# Designing an antibody Fv against MutS

The binder covers a mostly helical surface on the DNA mismatch repair protein MutS from an unclassified Candidatus Omnitrophota, where charged side chains lie among hydrophobic ones. The sequence shown may be just one domain of the protein. All structures and effects on binding here come from computation, not experiment.

Target: MNLKLDLHDIYSEGKQLEKALVDILSQAESKKAKMVEIIPGKGSGQLKKYVLRFLEKNYKGKYHRIEKDDKNWGRIFVHYRW

Starting Fv: VH: QVQLKQSDAELVKPGASVKISCKASGYTFTYNPMHWVKQKPEQGLDWIGYIFDVVGTTKYNEKFKDKVTLTADKSSSTASMHLNSLTSEDSAVYFCKREGLFNQYWGQGTTLTVSS VL: DILMTQSHKFMSTSVGDRVSITCKASQDVDDELAWYQQKPGRSPKVLIYSASSRATGVPDRFTGSGSGTDFTLTISNVQSEDLTDYFCQQSNSSPLTFGVGTKLELK

Residues are numbered sequentially along each chain, not by an antibody convention. Binder residues are marked heavy or light. Each mutant is compared with the parent sequence, meaning the best design so far.

1. What does heavy Val54Thr + Gly100Glu + Leu101Phe do? Heavy Val54 rests against target Val22, heavy Gly100 grazes target Glu18 and Tyr50, and heavy Leu101 leans on that same tyrosine. The result is a large predicted loss. No reliable pose emerges, but a hydroxyl beside hydrophobic target Val22, or an acid near target Glu18, could be costly.

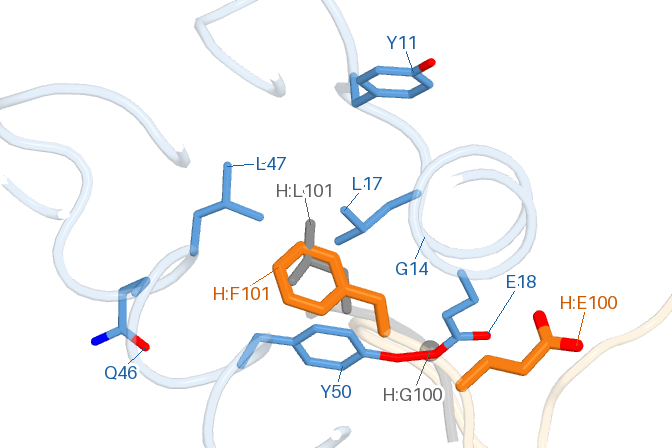
Heavy Leu101Phe and Gly100Glu near target Tyr11, Glu18 and Tyr50, with old side chains gray, new ones orange and target residues blue. Each close-up shows one of several predicted models, with close polar atoms joined by dashes; some don't hold up in repeat predictions, and the text doesn't count them.

2. How does heavy Phe29Leu + Val54Lys + Leu101Phe fare? Heavy Phe29 has no lasting target contact, while heavy Val54 and Leu101 meet target Val22 and Tyr50, respectively. This mutant scores far below the parent sequence, and its placement is uncertain. Lysine may suit target Val22 poorly, although both mutants so far also share heavy Leu101Phe.

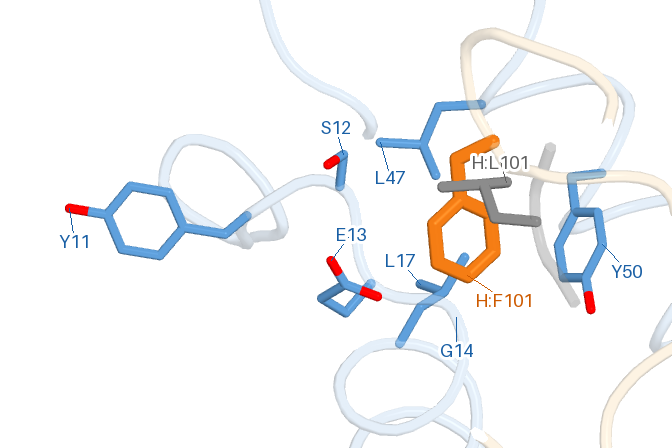
Heavy Leu101Phe with target Tyr11, Leu17, Leu47 and Tyr50.

3. What comes of heavy Tyr27Asn + Tyr50Trp + light Glu32Asp? Heavy Tyr27 brushes target Gln16, heavy Tyr50 hydrogen-bonds to target Asn58 and the Lys57 backbone, and light Glu32 forms salt bridges with target Arg53 and Lys57. The mutant is predicted to bind more weakly. Its contacts are unresolved, but aspartate keeps the charge with less reach, and tryptophan lacks tyrosine's hydroxyl.

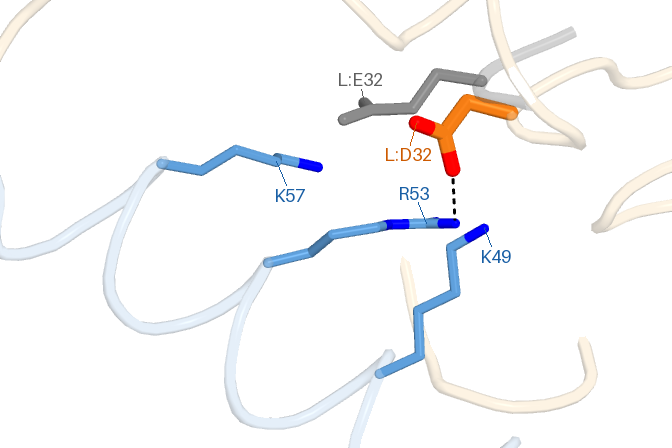
Light Glu32Asp with target Lys49, Arg53 and Lys57.

4. What about heavy Asn32Tyr + light Asp31Gln + Glu32Tyr? Heavy Asn32 hydrogen-bonds to target Glu18. Light Asp31 pairs with target Lys49 and Arg53, and light Glu32 with target Arg53 and Lys57. The combination is predicted to be very damaging. Without a dependable model the cause is open, though removing two acids from a basic patch is a likely contributor.

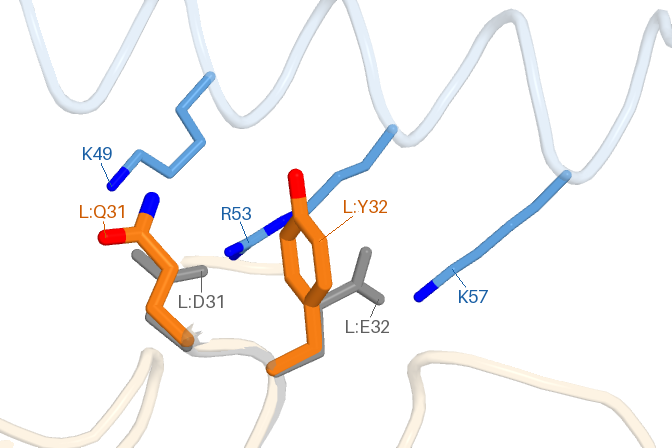
Light Glu32Tyr and Asp31Gln, overlaid on the parent's pose, with target Lys49, Arg53 and Lys57.

5. How does heavy Leu101Pro + light Asp31Ile + Glu32Gln compare? The heavy leucine contacts target Tyr50, and the two light acids engage target Lys49, Arg53 and Lys57. Binding is predicted to weaken sharply, and the pose is doubtful. Glutamine has glutamate's length but cannot form a salt bridge, and proline may distort heavy CDR3.

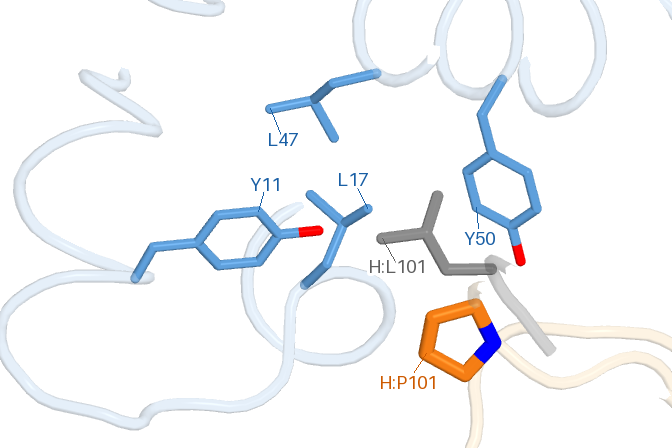
Heavy Leu101Pro, overlaid on the parent's pose, with target Tyr11, Leu17, Leu47 and Tyr50.

6. What follows from heavy Pro33Asn + Phe52Val + light Asp31Leu? Heavy Pro33 skims target Asn58, heavy Phe52 lies against target Val22, Phe54 and Asn58, and light Asp31 bridges to target Lys49 and Arg53. The mutant scores well below its parent and cannot be placed reliably. Valine probably covers less of the hydrophobic patch than the ring does, and leucine offers no charge.

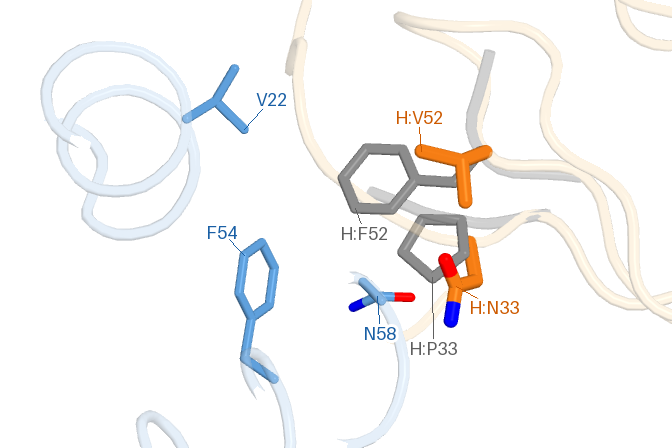
Heavy Phe52Val and Pro33Asn, overlaid on the parent's pose, with target Val22, Phe54 and Asn58.

7. Where does heavy Tyr27His + Tyr50Arg + light Asp31Ala lead? Heavy Tyr27 just reaches target Gln16, heavy Tyr50 bonds to target Lys57 and Asn58, and light Asp31 pairs with target Lys49 and Arg53. The predicted loss is large. Although the geometry is unsettled, adding a positive charge and removing a negative one plausibly works against this basic helix.

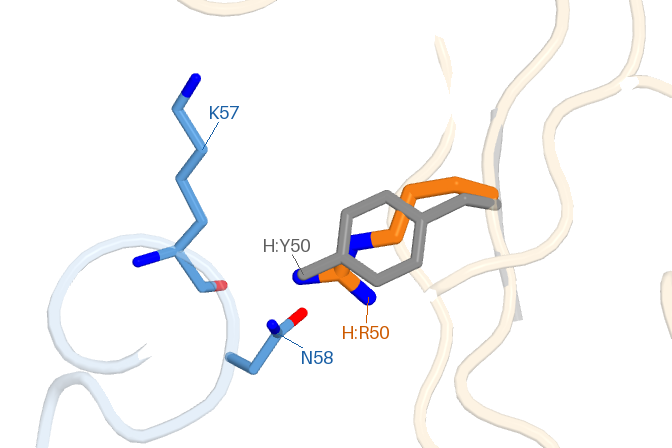
Heavy Tyr50Arg, overlaid on the parent's pose, with target Lys57 and Asn58.

8. What is the effect of heavy Tyr31Asn + Gly100Arg + Leu101Met? Heavy Tyr31 spreads across target Glu18, Lys19 and Val22, heavy Gly100 grazes target Glu18 and Tyr50, and heavy Leu101 meets target Tyr50. This mutant is predicted to bind much more weakly, with no trustworthy pose. Asparagine likely cannot replace the ring's broad contact, and arginine may be too bulky for glycine's place.

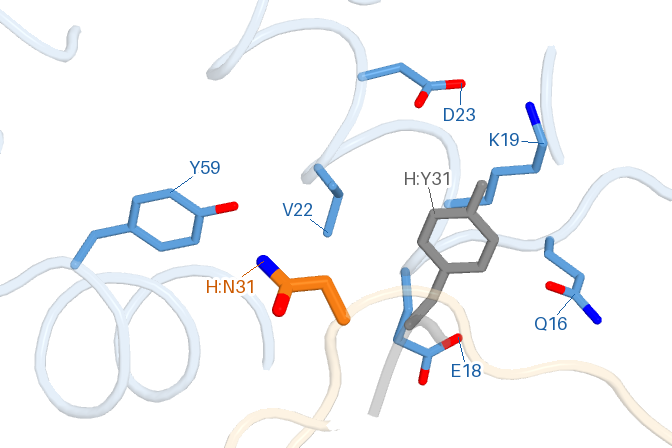
Heavy Tyr31Asn, overlaid on the parent's pose, with target Glu18, Lys19 and Val22.

9. How does heavy Tyr31Phe + light Asp31Ile + Ser91His turn out? Heavy Tyr31 covers target Glu18, Lys19 and Val22, light Asp31 pairs with target Lys49 and Arg53, and the light Ser91 backbone hydrogen-bonds to target Lys57. It scores far below the parent sequence. New contacts cannot be assigned. The ring survives, so suspicion falls on its missing hydroxyl, the lost acid or histidine's bulk.

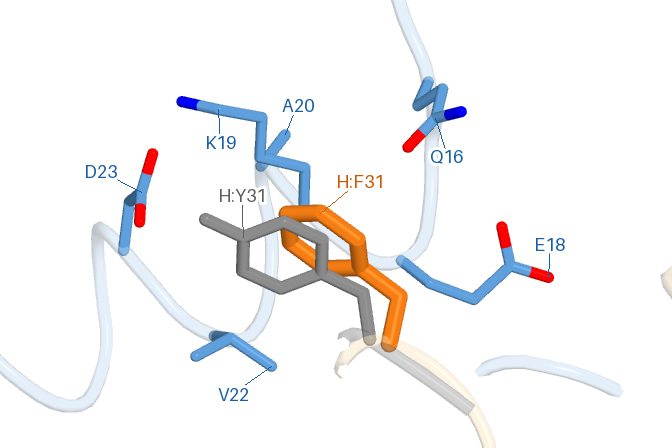
Heavy Tyr31Phe, overlaid on the parent's pose, with target Glu18, Lys19 and Val22.

10. What happens with heavy Tyr31Arg + Gly100Ser + light Glu32Gln? Heavy Tyr31 lies over target Glu18, Lys19 and Val22, heavy Gly100 skims target Glu18 and Tyr50, and light Glu32 bridges to target Arg53 and Lys57. The set is predicted to be severely damaging and gives no clear binding mode. Arginine might be repelled by target Lys19, while glutamine forfeits the salt bridges.

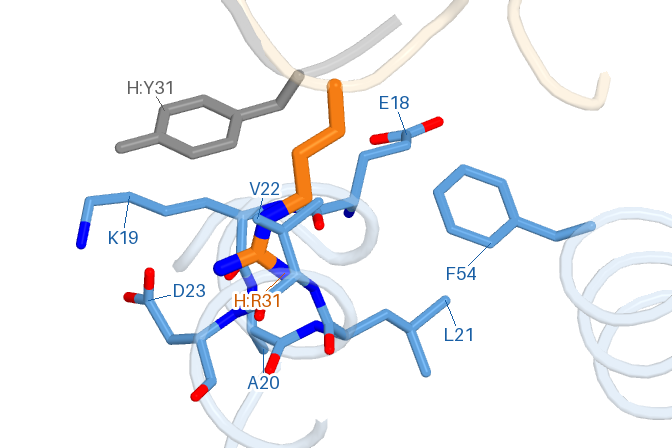
Heavy Tyr31Arg, overlaid on the parent's pose, with target Glu18, Lys19 and Val22.

11. What does heavy Tyr27Phe + light Glu32Gly + Tyr49Phe bring? Heavy Tyr27 and the framework residue light Tyr49 only brush target Gln16 and Gln46, respectively, while light Glu32 pairs with target Arg53 and Lys57. A large predicted loss follows, with an unreliable pose. Each tyrosine sheds just a hydroxyl, making removal of the glutamate side chain the likeliest cause.

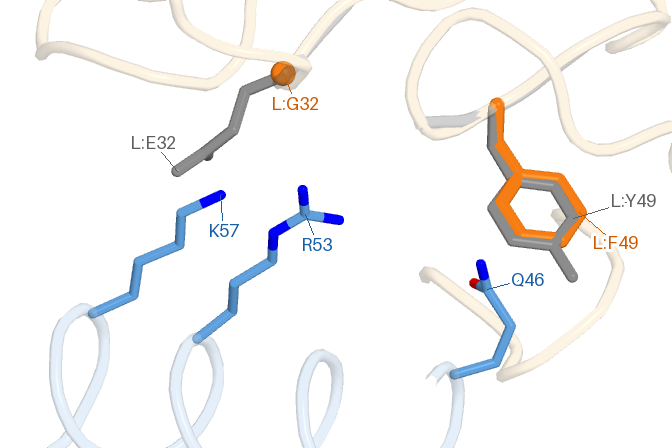
Light Glu32Gly and Tyr49Phe, overlaid on the parent's pose, with target Gln46, Arg53 and Lys57.

12. How does heavy Tyr27Ser + Pro33Asn + Phe52Asn perform? Heavy Tyr27 and Pro33 lie at the edges of target Gln16 and Asn58, while heavy Phe52 presses against target Val22, Phe54 and Asn58. The replacements are predicted to weaken binding greatly, and the arrangement is uncertain. Losing the phenylalanine ring could explain both this and mutant 6, but both also carry heavy Pro33Asn.

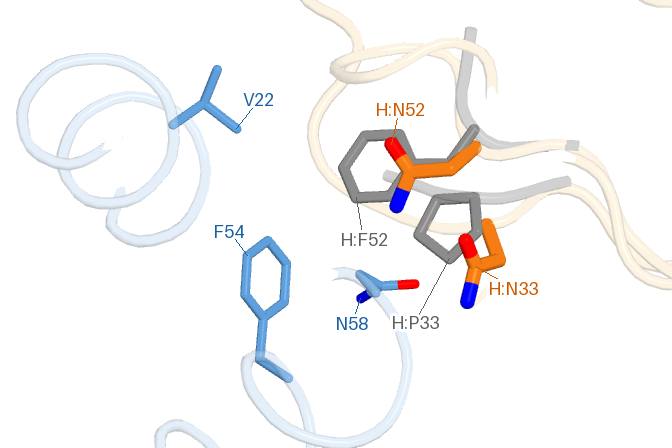
Heavy Phe52Asn and Pro33Asn, overlaid on the parent's pose, with target Val22, Phe54 and Asn58.

13. What results from heavy Thr28Ser + Gly100Glu + Leu101Phe? Heavy Thr28 touches target Gln16, heavy Gly100 grazes target Glu18 and Tyr50, and heavy Leu101 rests on target Tyr50. This is a predicted gain, and the mutant becomes the parent sequence. Heavy Phe101 nestles among target Tyr11, Leu17, Gln46, Leu47 and Tyr50, with a backbone hydrogen bond to target Glu18. Neighboring heavy Phe102 now meets target Tyr11. Heavy Ser28 loses its contact and heavy Glu100 stays marginal, so filling this largely hydrophobic pocket probably drives the gain. Mutant 1 has the same CDR3 replacements, which suggests that heavy Val54Thr is costly there, though heavy Thr28Ser may also help here.

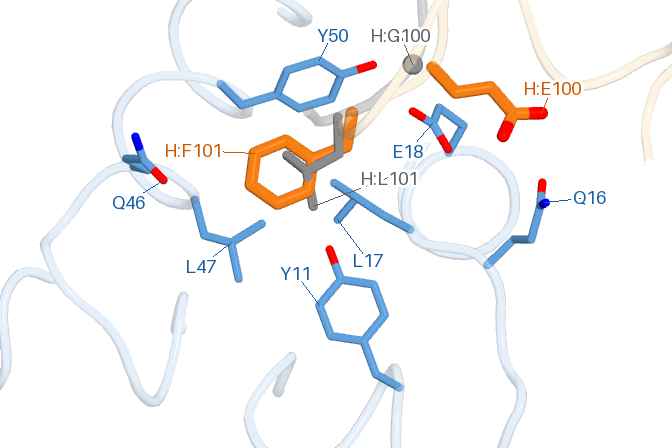
Heavy Leu101Phe and Gly100Glu with target Tyr11, Leu17, Glu18, Gln46, Leu47 and Tyr50.

14. What about heavy Thr58Ile + Phe102Gln + light Leu96Tyr? Heavy Phe102 lies against target Tyr11, and the other two have no persistent target contact. The mutant scores far above its parent, and all three replacements are carried forward. Heavy Gln102 gives up the contact, heavy Ile58 makes none, and light Tyr96 only skims target Lys57. These contacts do not explain the gain. Loop shape or the fit between heavy and light chains may be involved.

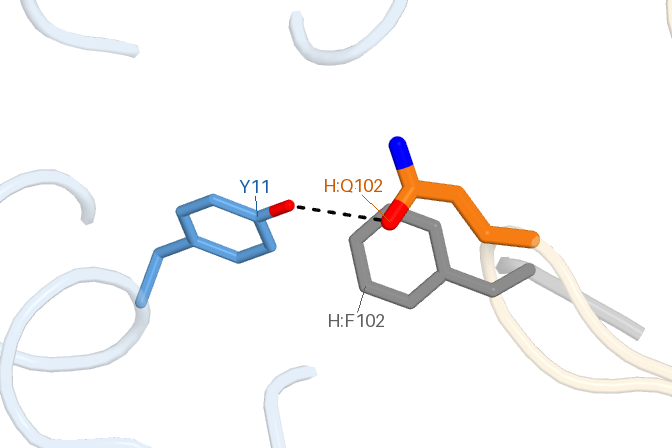
Heavy Phe102Gln with target Tyr11.

15. What does heavy Phe29Ile + Thr30Lys + light Ser94Glu do, given that none of the old residues consistently touches the target? The set is predicted to be tolerated, scoring about level with the parent sequence, which is retained. The new side chains make no lasting contact either, so the added charges probably have no target partner within reach.

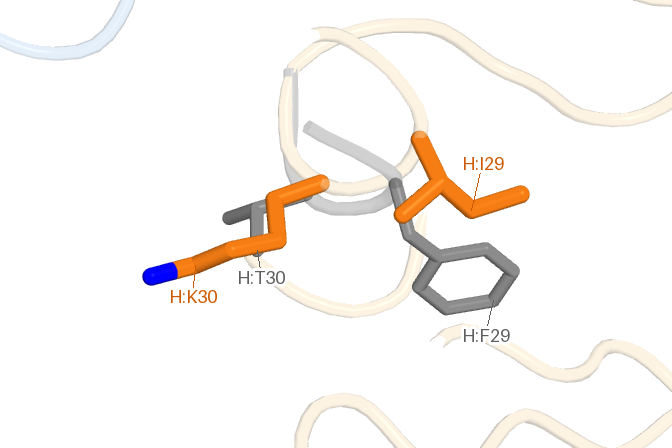
Heavy Phe29Ile and Thr30Lys, with no target residue close enough to be drawn.

16. How does heavy Pro33His + light Asp30Trp + Asp31Ser fare? Heavy Pro33 brushes target Asn58. In the present parent, light Asp30 forms salt bridges with target Lys49 and Arg53, and light Asp31 with target Lys49. The mutant is predicted to bind far more weakly. Heavy His33 meets target Phe54 and hydrogen-bonds to target Asn58, and the light Ser91 and Asn92 backbones bond to target Arg53. However, heavy Tyr50 and Thr57 lose their bonds to target Asn58, light Trp30 makes no steady contact, light Ser31 only grazes target Lys49, and light Glu32 loses its bridge to target Arg53. The new bonds apparently cannot make up for the disrupted network.

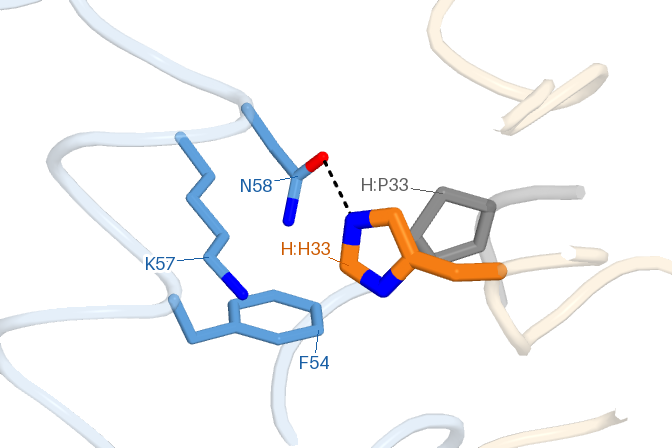
Heavy Pro33His with target Phe54, Lys57 and Asn58.

The best design is mutant 14, carrying heavy Thr28Ser + Thr58Ile + Gly100Glu + Leu101Phe + Phe102Gln + light Leu96Tyr. It scores far above the starting Fv, and its modelled interface is moderately confident.

Final Fv: VH: QVQLKQSDAELVKPGASVKISCKASGYSFTYNPMHWVKQKPEQGLDWIGYIFDVVGTIKYNEKFKDKVTLTADKSSSTASMHLNSLTSEDSAVYFCKREEFQNQYWGQGTTLTVSS VL: DILMTQSHKFMSTSVGDRVSITCKASQDVDDELAWYQQKPGRSPKVLIYSASSRATGVPDRFTGSGSGTDFTLTISNVQSEDLTDYFCQQSNSSPYTFGVGTKLELK

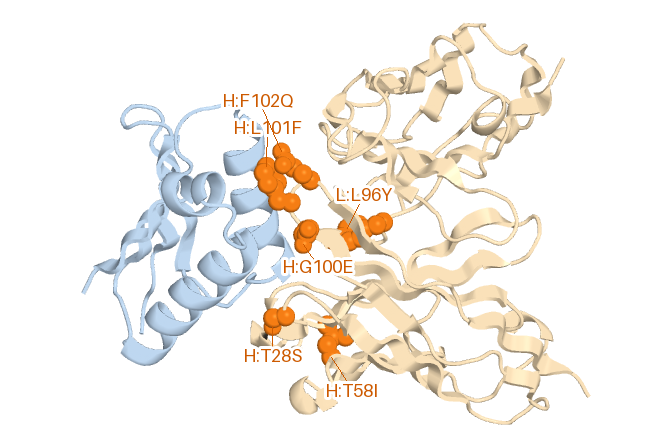
The final complex, with the target pale blue, the binder pale orange and side chains that differ from the start as orange spheres.

What does this target want from a binder? No replacement is tested alone, so the answer rests on patterns. The predictions favor an aromatic ring at heavy 101, in the pocket lined by target Tyr11, Leu17, Leu47 and Tyr50. They favor hydrophobic cover for target Val22 from heavy Tyr31, Phe52 and Val54, with heavy Val55 against target Tyr59 and Lys62. They also favor acids at light 30, 31 and 32 facing target Lys49, Arg53 and Lys57, and hydrogen bonds from heavy Tyr50 and Thr57 to target Asn58.

The changes to avoid, on these predictions, are neutralizing the light-chain acids, shrinking the rings at heavy 31 and 52, putting a polar side chain at heavy 54, and replacing heavy Tyr50. Heavy Glu100 sits near the like charge of target Glu18, so its presence in the best design is no evidence that the target prefers an acid there.